# Side-chain replacements in a nanobody against Protein yippee-like 3

The target is Protein yippee-like 3 from Clupeocephala: MVKLTKAKTFQAYLDSCHRRYSCVHCRAHLANHDDLISKSFQGSQGRAYLFNSVVNVGCGPAEERLLLTGLHAVADIYCENCHTTLGWKYEQAFELSQKYKEGKYIIELSHMIKDNGWD

The starting nanobody, numbered sequentially along its chain, is: DVQLVESGGGLVQPGGSLRLSCAASGFTISTYTMGWFRQAPGKEREFIGSILGIEGTIFYAVSEKGRFTISRDNSKNTLYLQMNSLRPEDTAVYYCAAALEDARVDEPQYWGQGTLVTVSS

Here is the predicted structure of the unmutated complex.
Amino acid sequence: MVKLTKAKTFQAYLDSCHRRYSCVHCRAHLANHDDLISKSFQGSQGRAYLFNSVVNVGCGPAEERLLLTGLHAVADIYCENCHTTLGWKYEQAFELSQKYKEGKYIIELSHMIKDNGWD
Amino acid sequence: DVQLVESGGGLVQPGGSLRLSCAASGFTISTYTMGWFRQAPGKEREFIGSILGIEGTIFYAVSEKGRFTISRDNSKNTLYLQMNSLRPEDTAVYYCAAALEDARVDEPQYWGQGTLVTVSS
Repeated sequence: MVKLTKAKTFQAYLDSCHRRYSCVHCRAHLANHDDLISKSFQGSQGRAYLFNSVVNVGCGPAEERLLLTGLHAVADIYCENCHTTLGWKYEQAFELSQKYKEGKYIIELSHMIKDNGWD
Repeated sequence: DVQLVESGGGLVQPGGSLRLSCAASGFTISTYTMGWFRQAPGKEREFIGSILGIEGTIFYAVSEKGRFTISRDNSKNTLYLQMNSLRPEDTAVYYCAAALEDARVDEPQYWGQGTLVTVSS
């Protein structure tokens, strides 16, 4: 849902979120901390966080990627406002124990900042 | 400090068996995904398989399933690779590695120094 009381620079705003993550480059809102599933993931540029849902991201094509947890089909994700790379979305996990990740999003810590309500 | 130390390599005849160990210090192996790799002379490093720290599920990438078995003993903070029915093409340096969940197979966070396995008559 988009808040219509301001001039928009990106599609969705998380103004009601106490703690949120935003794009490091353009400050577009990306995720509510309440949707954080895990901080214990690894991306190509370091630590990554797994989120149940995100906003203002686009997906590239799904491609197979061999991870230490087995083969997955993943789509790289990008900030829709500034087009910087953010992480990936799990499209399919081929190991049954890993299917809980399908439809979830990884954002690498280096691509986001904490804003609003963080102490 | 994080350290991974492989042991158990050596010279073995074809058809023989070896058990490799990877002793970890500086972290608890059940909190990481642990993996085994090997690198034969003149070849790129090859992923063998992994054990997922949270649930202990094992994934094998090597087509020679049934000859190699990954296990761990969390009380000894040690990862194992049991290798049976060894062949000369299994000659390689064997490495253990550790990463947070879903690292790519070429990007583990920590590596051991390796242990040499030579399979020869």

Every structure here is predicted, and each binding outcome is inferred from those structures rather than measured.

1. Mutant: F59N/D102Y; predicted classification: affinity-reducing. In the starting binder, Phe59 of CDR2 lies against target Leu66, Gly70 and Glu95. Asp102 of CDR3 hydrogen-bonds to target Thr69 and Tyr90 and forms a salt bridge with Lys101. The mutant cannot be placed reliably, so lost aromatic surface at 59 and added bulk at 102 are only possible causes. The start remains the parent sequence, the best design so far.

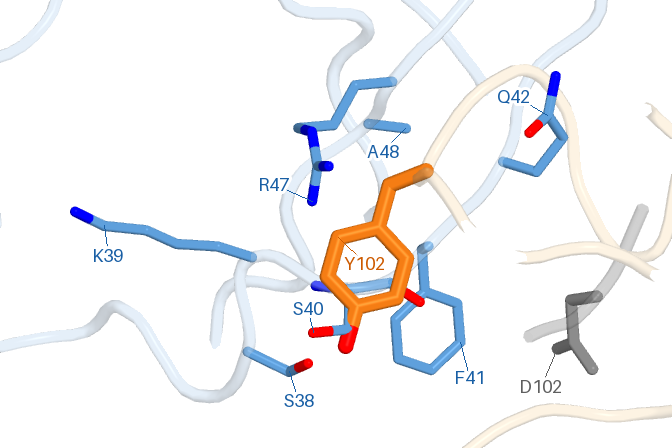
D102Y overlaid on the parent's pose near target Ser40, Phe41 and Gln42, with the old side chain gray, the new one orange and target residues blue. These views use one predicted model apiece and draw its polar contacts as dashes; only those that persist from model to model count as bonds in the text.

2. According to the structural model, S50Y/R104H greatly decreases binding to the target. Binder Ser50 hydrogen-bonds to the backbone of target Leu68, while binder Arg104 rests against the like-charged target Arg65. Histidine might ease that repulsion, but tyrosine is probably too long to reproduce the serine's bond. No dependable pose emerges to test either idea.

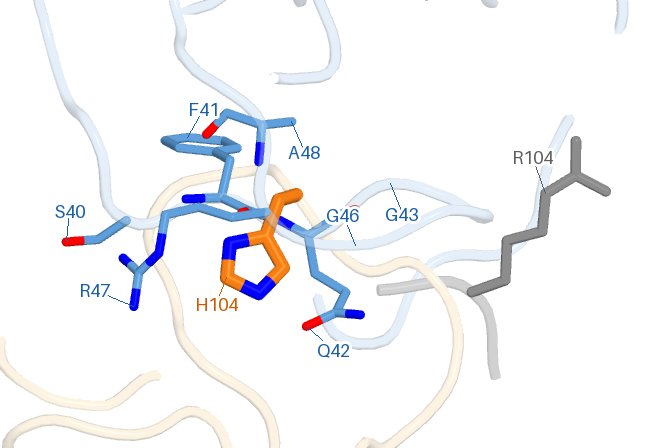
R104H overlaid on the parent's pose, with target Phe41, Gln42 and Arg47.

3. With E55N/D102G in place, the binder is predicted to far outbind the parent sequence. Position 55 makes no steady contact before or after. Gly102 gives up the aspartate's polar bonds and only grazes target Phe41, Gln42, Leu67, Trp88 and Tyr90. Binder Glu101 takes over the salt bridge to target Lys101, and binder Leu52 loses its packing against target Thr69. Glycine may avoid burying a charge among largely nonpolar groups, although its effect is not isolated. Both replacements are carried forward.

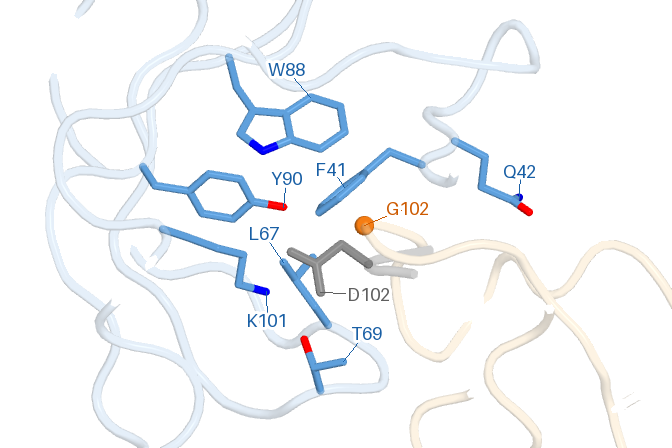
D102G among target Phe41, Leu67, Thr69, Trp88, Tyr90 and Lys101.

4. Mutant: T57S/V105A; predicted classification: affinity-enhancing. Binder Ser57 touches target Ser97 more lightly than threonine does. Binder Ala105 keeps the main-chain hydrogen bond and packing with target Leu66, but here lacks valine's contact with target Leu68. These lighter contacts do not explain the gain. Both replacements join the parent sequence.

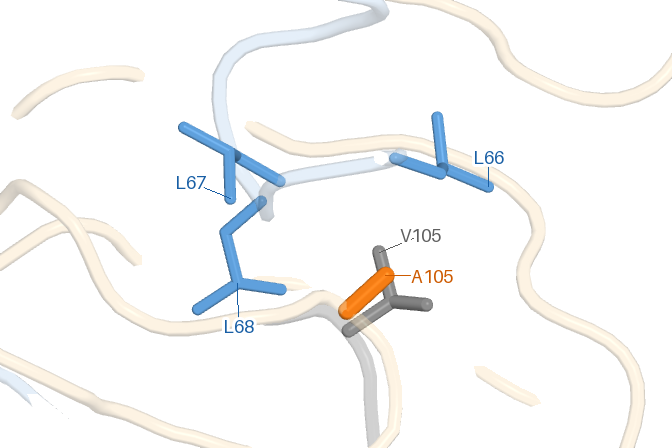
V105A beside target Leu66, Leu67 and Leu68.

5. According to the structural model, E101T/A103H sharply decreases binding. In the parent sequence, Glu101 makes backbone-to-backbone hydrogen bonds with target Ser40 and Gln42, and Ala103 makes one with target Leu68. The mutant sits differently, without these bonds or the salt bridge, and its new residues merely brush target Gln42 to Ser44. This stretch of CDR3 therefore seems to fix the binder's orientation.

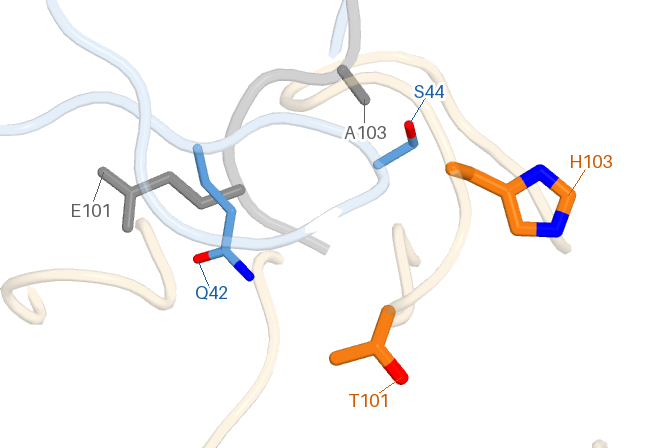
E101T/A103H near target Gln42 and Ser44, with the parent overlaid on the mutant's pose.

6. With A99Y/E101F in place, the binder is expected to fall far short of the parent sequence. Binder Ala99 has only glancing contact with target Gln42 and Leu68. Tyrosine may not fit there, and phenylalanine at 101 cannot pair with the charge of target Lys101. Both explanations are tentative, since the mutant has no reliable pose.

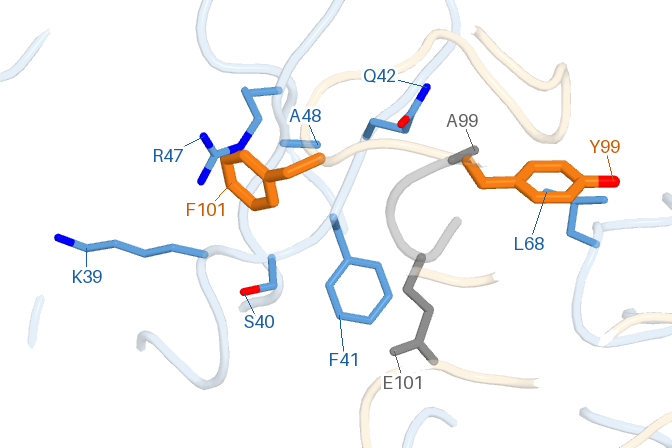
A99Y/E101F overlaid on the parent's pose near target Ser40, Phe41, Gln42 and Leu68.

7. Mutant: S50A/F59S; predicted classification: strongly affinity-reducing. The binder loses both the hydroxyl that bonds to target Leu68 and the ring that covers target Leu66, Thr69, Gly70 and Glu95. No trustworthy complex results, plausibly because two holds on the same target segment disappear together.

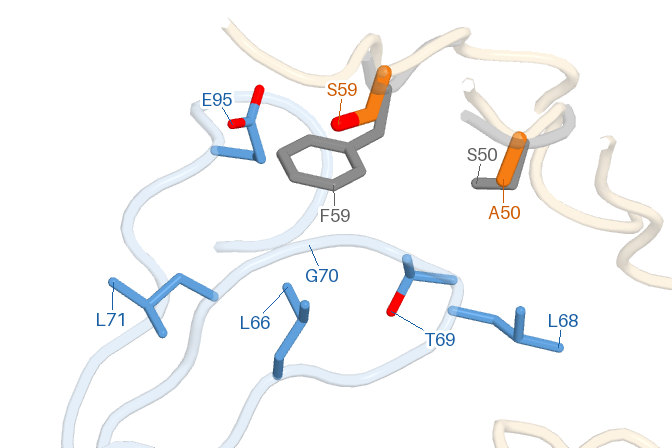
S50A/F59S overlaid on the parent's pose beside target Leu66, Leu68, Gly70 and Glu95.

8. According to the structural model, F59W decreases binding. Binder Trp59 still meets target Leu66, Gly70 and Glu95 and adds a hydrogen bond to Glu95, but no longer rests on Thr69. CDR3 gains some contacts, while its Leu100 loses a backbone hydrogen bond to target Gln42. The site apparently fits phenylalanine better than the larger indole, despite the extra polar bond.

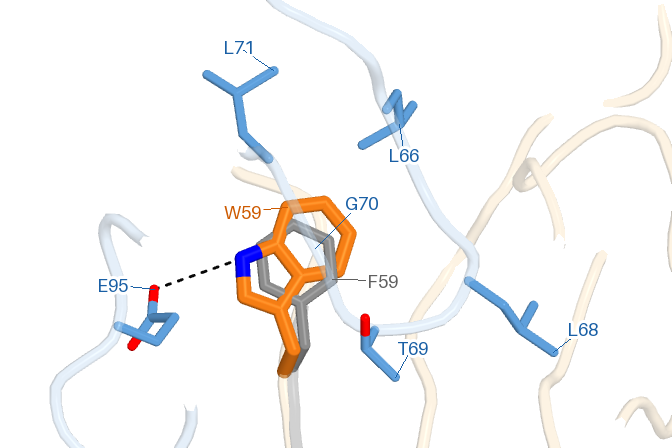
F59W with target Leu66, Thr69, Gly70 and Glu95.

9. With L52S in place, the binder is predicted to outbind the parent sequence. Both side chains only skim target Thr69 and Gln98, and the differences arise nearby. Binder Asn55 gains a hydrogen bond to the backbone of target Ser97, and binder Ser57 gains one to target Gln98. Binder Glu101 switches a hydrogen bond from target Tyr100 to Thr69. A smaller residue may let CDR2 settle against the target helix. L52S is carried forward.

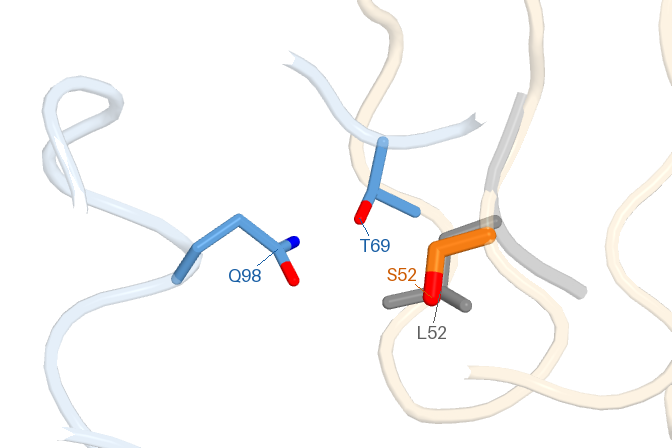
L52S near target Thr69 and Gln98.

10. Mutant: I54W/S57L; predicted classification: strongly affinity-reducing. Binder Ile54 lies against target Phe41, whereas tryptophan reaches target Ser38 and Tyr100 instead. Binder Leu57 touches target Ser97 but cannot make serine's hydrogen bonds to Ser97 and Gln98. Either the displaced nonpolar contact or the missing hydroxyl could be responsible.

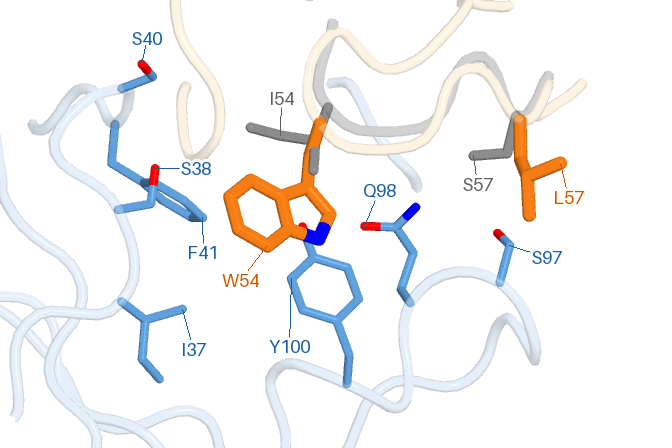
I54W/S57L with target Ser38, Phe41, Ser97, Gln98 and Tyr100.

11. According to the structural model, N55G/A105Y leaves binding about the same. Binder Gly55 loses the bond to target Ser97. Binder Tyr105 lacks the contact that alanine by now makes with target Leu68, but preserves the packing and main-chain bond with Leu66. Reliance on the backbone may explain why 105 accepts such different sizes. The parent sequence stays unchanged.

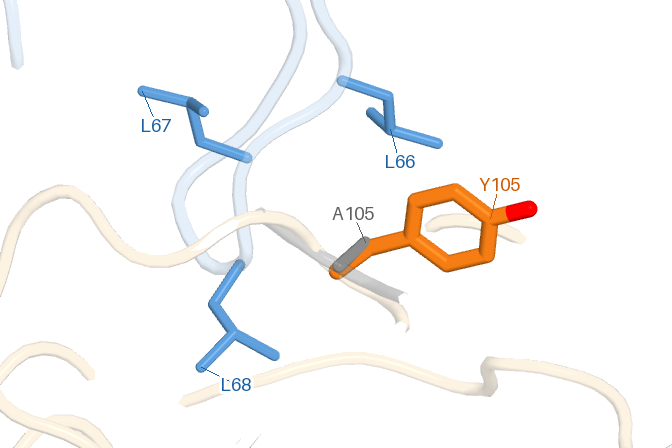
A105Y beside target Leu66, Leu67 and Leu68.

12. With G102F/E107V in place, the binder is predicted to underperform the parent sequence by a wide margin. Binder Phe102 leans on target Gln42, while binder Leu100 and Ala103 lose their backbone bonds to target Gln42 and Leu68, respectively. Val107 gives up only a faint contact with target Ser44. Distortion of CDR3 by the ring is the likelier cause, though it is not tested alone.

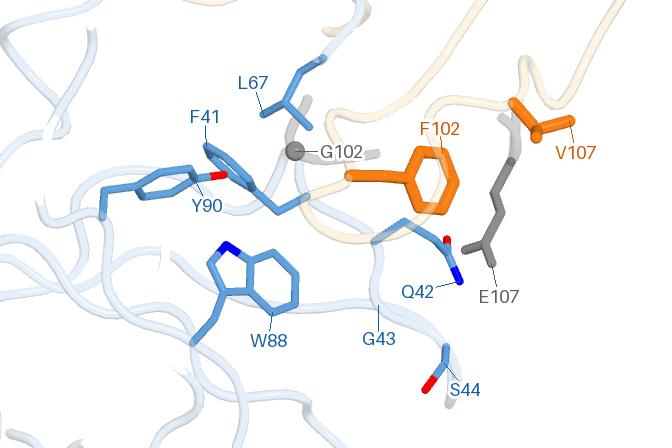
G102F/E107V with target Phe41, Gln42, Ser44 and Trp88.

13. Mutant: L100D/G102L; predicted classification: strongly affinity-reducing. Binder Leu100 nestles against target Phe41, Gln42 and Arg47, whereas aspartate meets Gln42 and Gly43. Binder Leu102 reaches target Arg65, Val74 and Trp88, and the intervening Glu101 loses its hydrogen bonds to target Ser40 and Thr69. The new contacts seem to come at the cost of the loop's alignment.

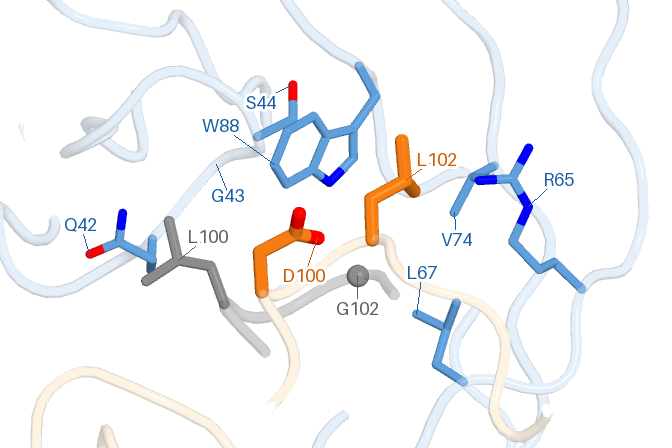
L100D/G102L near target Gln42, Arg65, Val74 and Trp88, with the parent overlaid on the mutant's pose.

14. According to the structural model, F59W/E101L greatly decreases binding. The binder adopts another pose, in which Trp59 rests only on target Thr69 and Leu101 has no lasting contact. F59W alone costs less in an earlier parent sequence, which suggests that losing the glutamate's hydrogen bonds and salt bridge adds substantially to the damage.

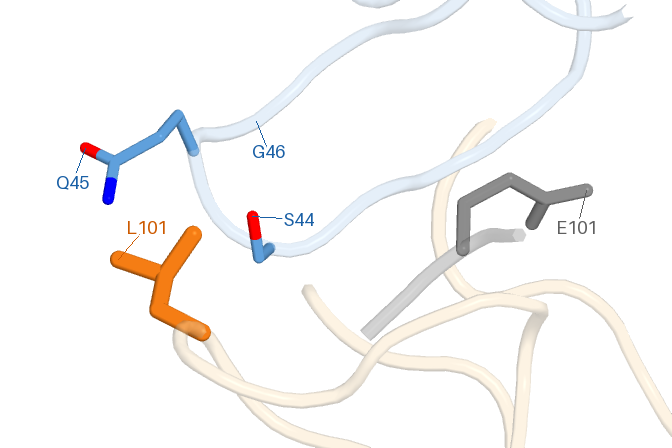
E101L near target Ser44, Gln45 and Gly46, with the parent overlaid on the mutant's pose.

15. With L100E in place, the binder is expected to underperform the parent sequence. Binder Glu100 forms a salt bridge with target Arg47 and touches Ser40 and Phe41, but loses leucine's packing and backbone bond with Gln42. The charge pair apparently does not repay those losses and the cost of stripping water from a carboxylate.

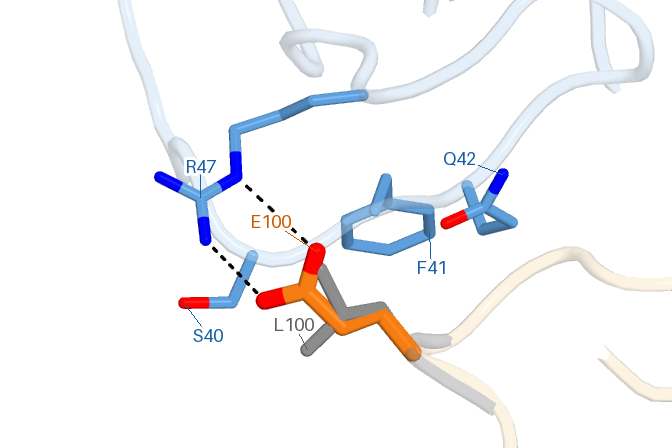
L100E with target Ser40, Phe41, Gln42 and Arg47.

16. Mutant: S52G/L100D; predicted classification: strongly affinity-reducing. Like glutamate, binder Asp100 touches target Ser40 and Phe41 and loses Gln42, but it forms no salt bridge. Binder Gly52 has no steady contact, and the CDR2 hydrogen bonds to target Ser97 and Gln98 disappear, perhaps because glycine loosens the loop. Both replacements may contribute.

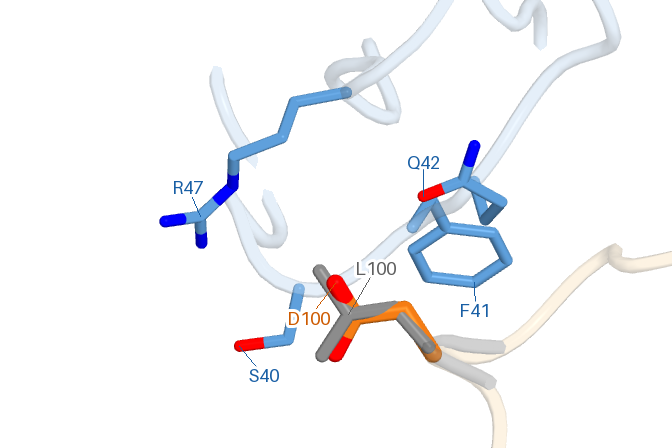
L100D with target Ser40, Phe41, Gln42 and Arg47.

The best design of the series is mutant 9, which carries L52S/E55N/T57S/D102G/V105A and is predicted to bind far better than the start, with a confidently modelled interface. Its sequence is: DVQLVESGGGLVQPGGSLRLSCAASGFTISTYTMGWFRQAPGKEREFIGSISGINGSIFYAVSEKGRFTISRDNSKNTLYLQMNSLRPEDTAVYYCAAALEGARADEPQYWGQGTLVTVSS

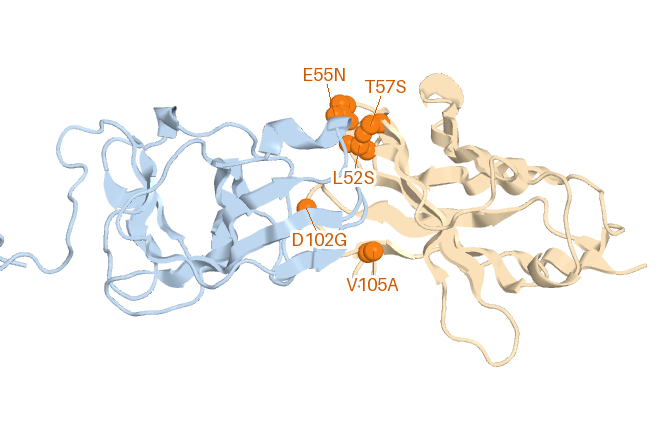
The final complex, with the target pale blue, the binder pale orange and side chains that differ from the start as orange spheres.

The predictions favor a binder whose CDR3 backbone pairs with two target segments: position 101 with target Ser40 and Gln42, and positions 103 and 105 with target Leu68 and Leu66. The preferred residues are leucine at 100 against target Phe41, glutamate at 101 opposite target Lys101, glycine at 102 and alanine at 103, while 105 appears more permissive. Binder Thr33, Phe37 and Phe47, never varied here, surround target Leu68, whose backbone bonds to binder Ser50. In CDR2 the models also favor phenylalanine at 59, isoleucine at 54 and small polar residues at 52 and 57. Several of these preferences rest on paired replacements. The predictions argue against bulk at 102, acids at 100, uncharged substitutes at 101, and trading established packing for one extra hydrogen bond or salt bridge.